# Mutating a nanobody against an EfeO-type cupredoxin-like domain

A surface built largely from β-strands poses a mixed chemical problem. Nonpolar side chains lie beside charged groups and exposed backbone, and a binder that covers them must compensate for the water it strips from the polar atoms. Here the surface belongs to a bacterial EfeO-type cupredoxin-like domain-containing protein, and the binder is a nanobody.

Target sequence: MLGSDGDGTGSGETVHLNIPANASDRLAKGRDVPQIPDRITGTVGDTLLIRNRDRSTQVVAGYPISPGQTLRIPLNRAGNYETTCTAHADDSIEMVISE

Starting nanobody: QVQLVESGGGLVQAGGSLRLSCAASGRTSRLAAMGWFRQAPGKEREFVAAITLFPGDTYYADSVKGRFTISRDNAKNTVYLQMNSLKPEDTAVYYCAARRYLTGSLSDEDYYDYWGQGTQVTVSS

A model of the two together, with the target as the first chain:
């Protein structure tokens, strides 16, 4: 068994979700925002870092994120989730978190 | 519009167990958390438990920690409350609730947008 010290779980990977500056402009025109994936994958111990570079507030996972702000969500539980993402045309994003 | 339907309530002897279910239907894509509140006769409604739909964090009232477990079936938009080691003071109408935002306390009923009709749980001594 790999021990918790030295196996990298304490330093986990950062999973990025970057909302581009033109996201709200594209959505207002009925277009997708292709830089934002429909599904984020990660592993327990990772941190999801959401950066909103758009000029409008975007809601991800129930959290409003103001222009220029960053939100960090520790990924502590494995599972397959569907949650809010206003930067997607259908207002949702899938999160797949493995053990 | 989101509809919440509770099931699983009933009569149980002290020390027993029950499992409540809450099925969400309608426009569920905007939900961020679901939870359970309860109201005993003559008392204010109080928080029991909540779960965020992502990342799946759970929250409990002190009075139920270690005895109740909230869980969710992500594929079914269904939340469960497993109630173990039940006591007469757990007797109440249990309400499922859902909210669109995680701003504010998960224990504050004012942040919940949708409510079920409630299911009665009665624990006899």
């Amino acid at each position: 068994m790999l021990g918790s010290d030295g196996d990298g779980t304490g330093s986990g990977e950062t999973v990025h979700l970057n909302i581009p500056a033109n996201a709200s402009d594209r959505l207002a025109k009925g277009r997708d925002v292709p830089q934002i994936p429909d599904r984020i994958t990660g592993t327990v111990g990772d941190t999801l870092l959401i950066r909103n570079r758009d000029r409008s507030t975007q809601v991800v996972a129930g959290y409003p994120i103001s222009p220029g702000q960053t939100l960090r969500i520790p990924l502590n539980r494995a599972g397959n989730y569907e949650t809010t993402c206003t930067a997607h045309a259908d207002d949702s994003i899938e999160m797949v978190i493995s053990e | 519009q989101v509809q919440l339907v509770e099931s699983g309530g009933g009569l149980v002897q002290a020390g027993g167990s029950l499992r409540l279910s809450c099925a969400a239907s309608g426009r569920t894509s905007r939900l961020a958390a679901m939870g359970w509140f309860r109201q005993a006769p003559g008392k204010e409604r109080e928080f029991v438990a909540a779960i965020t739909l992502f990342p799946g964090d759970t929250y409990y009232a002190d009075s139920v920690k270690g005895r109740f477990t909230i869980s969710r079936d992500n594929a079914k938009n269904t939340v469960y409350l497993q109630m173990n080691s039940l006591k007469p003071e757990d007797t109440a109408v249990y309400y499922c609730a859902a909210r669109r935002y995680l701003t504010g306390s998960l224990s504050d009923e004012d942040y919940y947008d949708y409510w079920g009709q409630g299911t009665q749980v009665t624990v006899s001594s």

All structures here are predicted, and every binding outcome is computed from their interfaces, not measured. Numbering runs sequentially along each chain, without an antibody scheme.

At the start, Ser29 and Arg30 in the nanobody's CDR1 loop hydrogen-bond to target Thr84. In CDR2, Phe54 lies among mostly nonpolar target residues, while Tyr101 and Leu102 of CDR3 meet target Val59, Gly62 and Tyr63. Each design is made from, and compared with, the best so far, called the parent.

## D57L

The CDR2 mutation D57L ranks lower than the parent and is dropped. Asp57 only grazes target Arg77, yet with leucine the model cannot place the nanobody reliably. Lost charge attraction may contribute, but so faint a contact does not settle the cause.

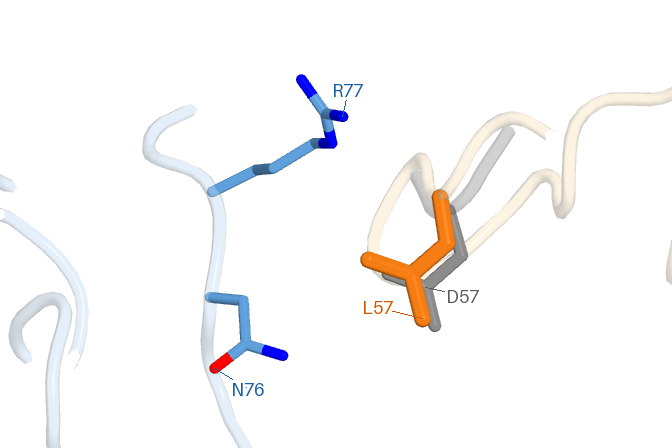
D57L near target Asn76 and Arg77, with the old side chain gray, the new one orange and target residues blue. The close-ups each come from a single predicted structure, whose polar contacts are dashed; the discussion ignores those that don't recur across predictions.

## L31F and G56L

Together, L31F and G56L are predicted to be tolerated, without gain, so the parent stays. Binder position 31 remains marginal, while Leu56 rests against target Arg77 and makes a backbone hydrogen bond to Asn76. The pose shifts, adding some contacts but breaking hydrogen bonds to target Thr84 and Asn80. These changes may cancel.

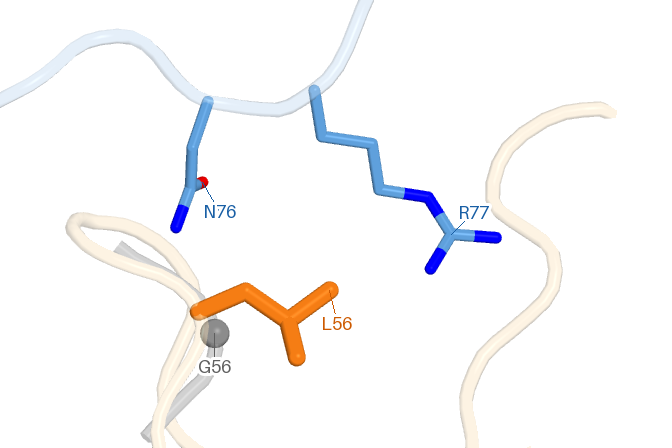
G56L beside target Asn76 and Arg77, with the old binder laid onto the new pose.

## P55I and T103N

With P55I and T103N, the nanobody is less likely to bind, by the model, and neither is kept. Pro55 touches target Ile73 and has a backbone hydrogen bond to Tyr81, whereas Thr103 only skims target Gly62 and Pro64. The new design has no dependable pose, and the two effects cannot be separated.

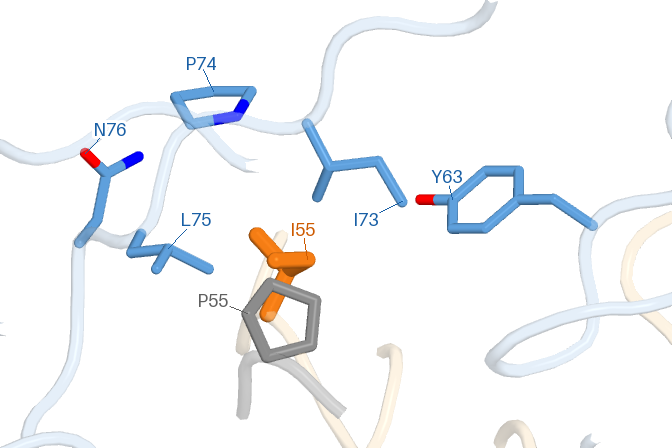
P55I with target Tyr63, Ile73, Pro74, Leu75 and Asn76.

## S29F and G56M

The pair S29F and G56M is predicted to be advantageous and gives the new parent. Ser29 offers only a backbone hydrogen bond to target Thr84. Phe29 keeps it, pairs backbone to backbone with that residue, and lies against target Glu82, Thr83, Asp91 and Ser92. Even polar residues have carbon atoms for a ring to cover.

Met56 packs against target Arg77, which glycine hardly reaches, and adds a backbone hydrogen bond to Asn76. Either mutation, or both, could supply the gain.

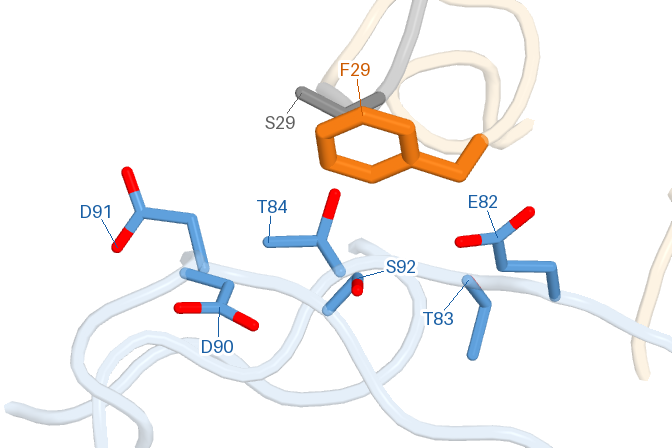
S29F among target Glu82, Thr83, Thr84, Asp91 and Ser92.

## P55L

P55L scores far above the parent and is carried forward. In the parent, Pro55 contacts target Tyr63, Ile73 and Pro74. Leu55 instead meets target Leu75 and Tyr81, which also flank binder Phe54. Leucine probably fills out this hydrophobic cluster, and removing proline's backbone constraint may help the loop settle.

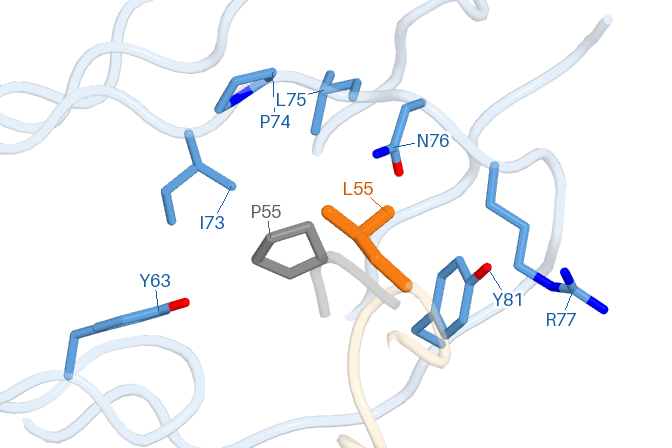
P55L with target Tyr63, Ile73, Pro74, Leu75 and Tyr81.

## R30S

R30S ranks about level with the parent, which is retained. Arg30 forms a salt bridge with target Asp91, whereas serine merely brushes Thr84. The bridge seems to add little, perhaps because pairing the charges barely repays their partial loss of water.

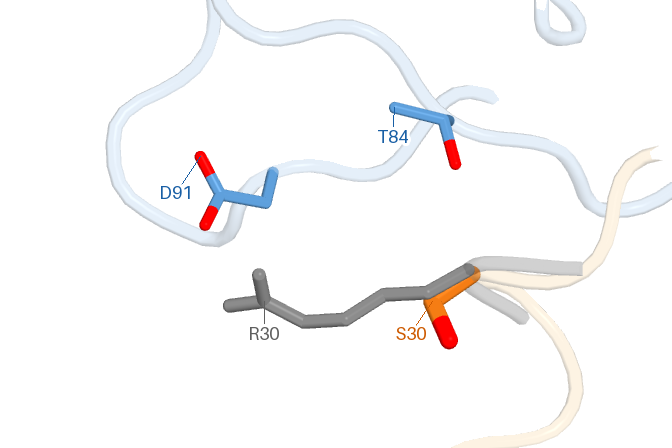
R30S near target Thr84 and Asp91.

## M56G

The reversion M56G is predicted to be severely damaging, so methionine stays. Glycine gives up the packing against target Arg77, and binder Leu55 slips from target Leu75 and Tyr81 to Ile73. Binder Arg72 also comes near the like charge of target Arg77. A side chain at position 56 thus appears to hold its neighbor in place.

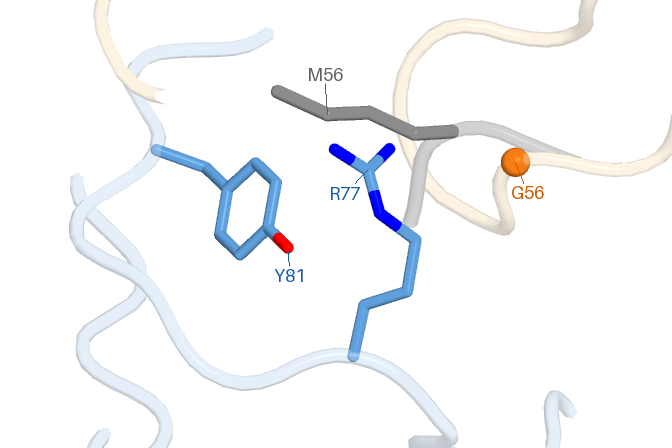
M56G beside target Arg77 and Tyr81.

## R30S and T52I

Combining R30S with T52I is computed to be favorable, and both enter the parent. Ser30 again loses the salt bridge to target Asp91, but binder Arg27 now takes it up. Ile52 lightly touches target Tyr63, where threonine has no steady contact. Since R30S alone makes no clear difference, T52I seems to matter, by itself or in combination, possibly by shaping CDR2.

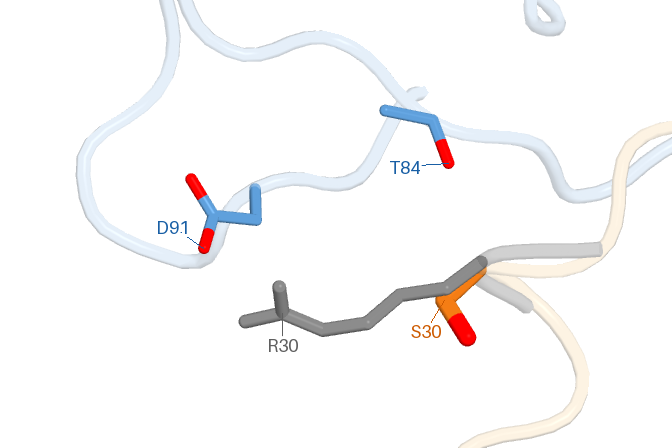
R30S in the double mutant, with target Thr84 and Asp91.

## F29Y

F29Y is predicted to be tolerated, and the parent is unchanged. Tyrosine preserves the ring contacts with target Glu82, Asp91 and Ser92 and the hydrogen bonds to Thr84. Binder Asn74, in the framework, loses its hydrogen bond to the backbone of target Asn80 at no evident net cost.

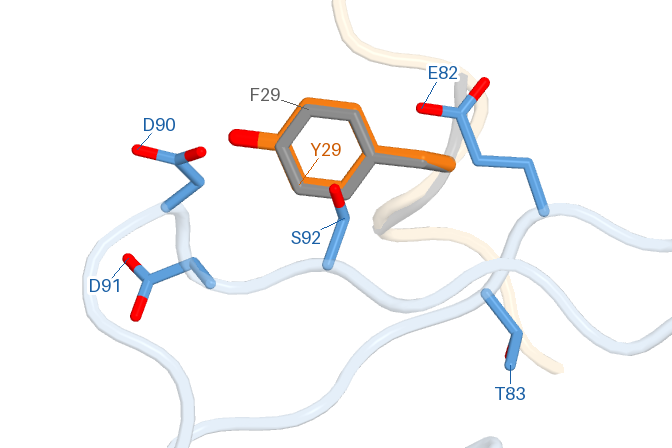
F29Y among target Glu82, Thr83, Asp90, Asp91 and Ser92.

## L53F

L53F scores below the parent and is set aside. Either side chain scarcely reaches target Tyr81. The losses appear in CDR1, where Phe29 leaves target Glu82 and Ser92 and its backbone pairing with Thr84. Extra bulk at position 53 may disturb the adjacent loop.

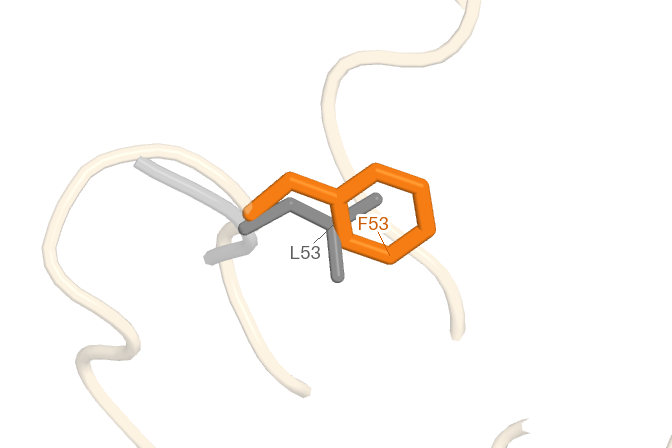
L53F, with no target residue close enough to be drawn.

## I52E

I52E is computed to be strongly unfavorable, and isoleucine remains. Glutamate turns a glancing contact with target Tyr63 into a hydrogen bond, but binder Phe54 loses target Leu48 and binder Met56 loses target Tyr81. A charge beside the hydrophobic cluster plausibly costs more than the new bond returns.

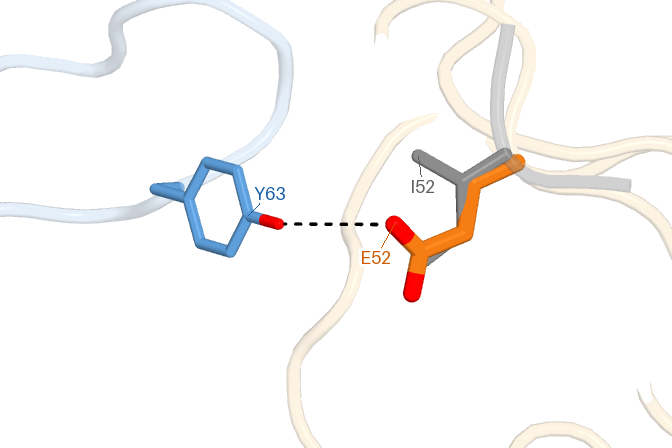
I52E beside target Tyr63.

## F54I and L55A

The design carrying F54I and L55A ranks far lower and is discarded. Phe54 spans target Leu48, Ala61, Ile73, Leu75, Tyr81 and Met95, of which isoleucine retains only Ala61 and Leu75. Ala55 meets target Pro74 in place of Leu75 and Tyr81. New backbone hydrogen bonds to target Asn76 and Arg77 apparently cannot replace the lost packing, though neither mutation can be blamed alone.

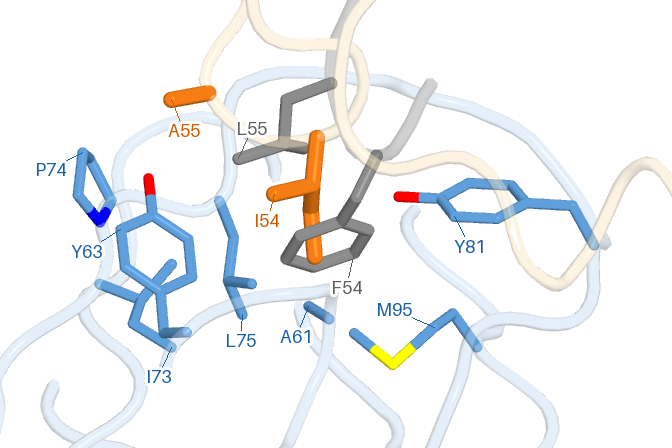
F54I and L55A with target Ala61, Ile73, Pro74, Leu75, Tyr81 and Met95.

## F29M and L55W

By the model, F29M with L55W makes binding much less likely, so the parent stands. Phe29 normally sits by target Thr84 and Leu55 against target Leu75 and Tyr81, but this design has no trustworthy placement. Methionine lacks a flat ring and tryptophan may be too large, although no contacts are available to test either idea.

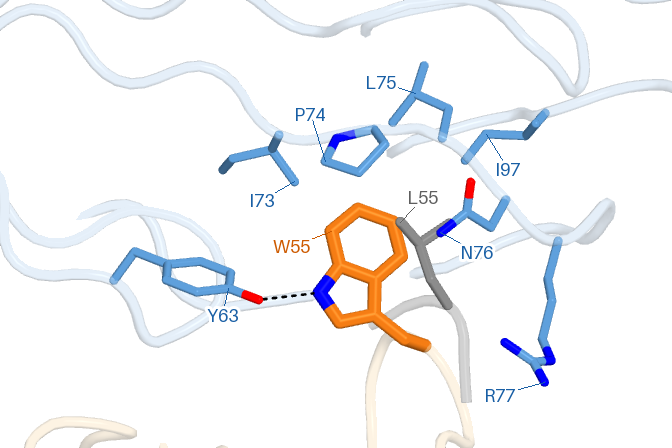
L55W with target Tyr63, Ile73, Leu75, Arg77 and Ile97.

## M56D and D57L

M56D plus D57L scores about the same as the parent and is not adopted. Met56 lies against target Arg77 and Tyr81, while aspartate keeps only Arg77 and adds a salt bridge to it. Binder position 57 stays peripheral. D57L ranks lower in the starting nanobody, so moving the negative charge to position 56 may compensate, but the parent also differs.

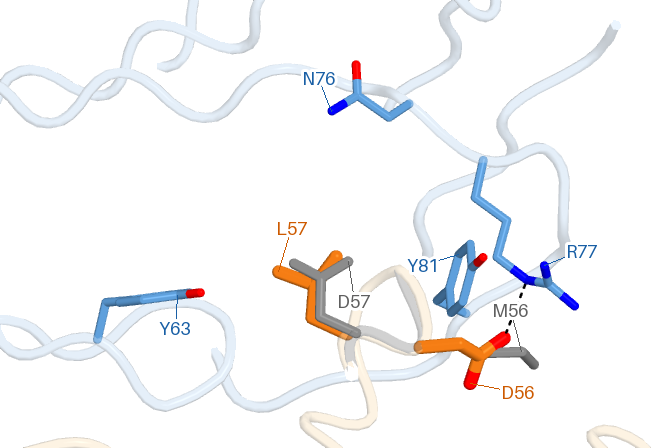
M56D and D57L near target Tyr63, Asn76, Arg77 and Tyr81.

## I52V and L102S

Together, I52V and L102S are predicted to be highly damaging, and both are dropped. Val52, like isoleucine, only skims target Tyr63. Ser102 keeps leucine's backbone hydrogen bond with target Gly62 and its contact with Tyr63, but no longer packs against Gly62. Lost nonpolar bulk at either position may matter, though these small contact changes hardly explain so large a fall.

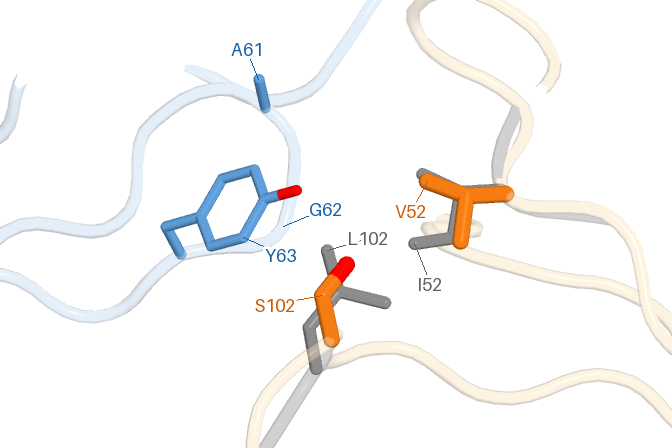
L102S and I52V with target Ala61, Gly62 and Tyr63.

## F29L

F29L ranks lower, so phenylalanine is kept. Leucine still touches target Glu82 but loses Asp91, Ser92 and the hydrogen bonds to Thr84. The salt bridge from binder Arg27 also disappears. Since tyrosine is tolerated here, an aromatic ring probably helps position the backbone.

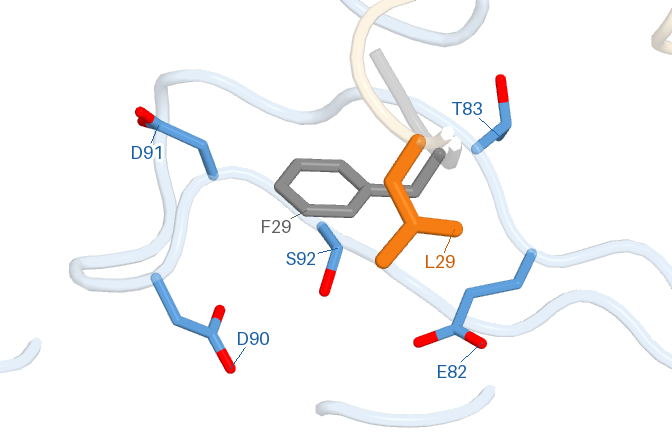
F29L among target Glu82, Thr83, Asp90, Asp91 and Ser92.

## The resulting nanobody

The best design overall carries S29F, R30S, T52I, P55L and G56M, and it ranks far higher than the start in the predictions.

Final sequence: QVQLVESGGGLVQAGGSLRLSCAASGRTFSLAAMGWFRQAPGKEREFVAAIILFLMDTYYADSVKGRFTISRDNAKNTVYLQMNSLKPEDTAVYYCAARRYLTGSLSDEDYYDYWGQGTQVTVSS

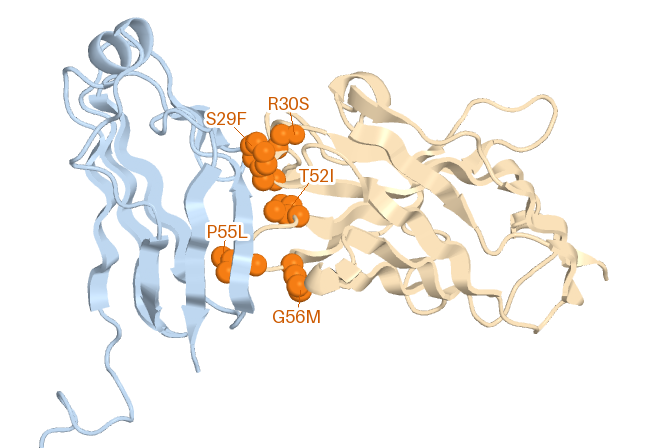
The final complex, with the target pale blue, the binder pale orange and side chains that differ from the start as orange spheres.

## What this target wants from a binder

The predictions favor a hydrophobic center in CDR2. Phe54 spreads over the target patch around Leu48, Leu75, Tyr81 and Met95, with Leu55 alongside. Position 56 does best with a side chain that reaches target Arg77: methionine or, at least with D57L, aspartate. Position 52 favors nonpolar isoleucine despite little direct contact.

In CDR1, the model prefers phenylalanine or tyrosine at position 29, with its backbone paired to target Thr84, while Arg30 is dispensable. In CDR3, the favored design keeps Tyr101 against target Val59 and Leu102 against target Gly62 and Tyr63, although neither is tested alone.

The predictions disfavor leucine at binder position 29, glutamate at 52, phenylalanine at 53 and glycine at 56. They also disfavor shrinking 54 and 55 together, or 52 and 102 together. Hydrogen bonds gained at the expense of the central packing are predicted to be a poor trade.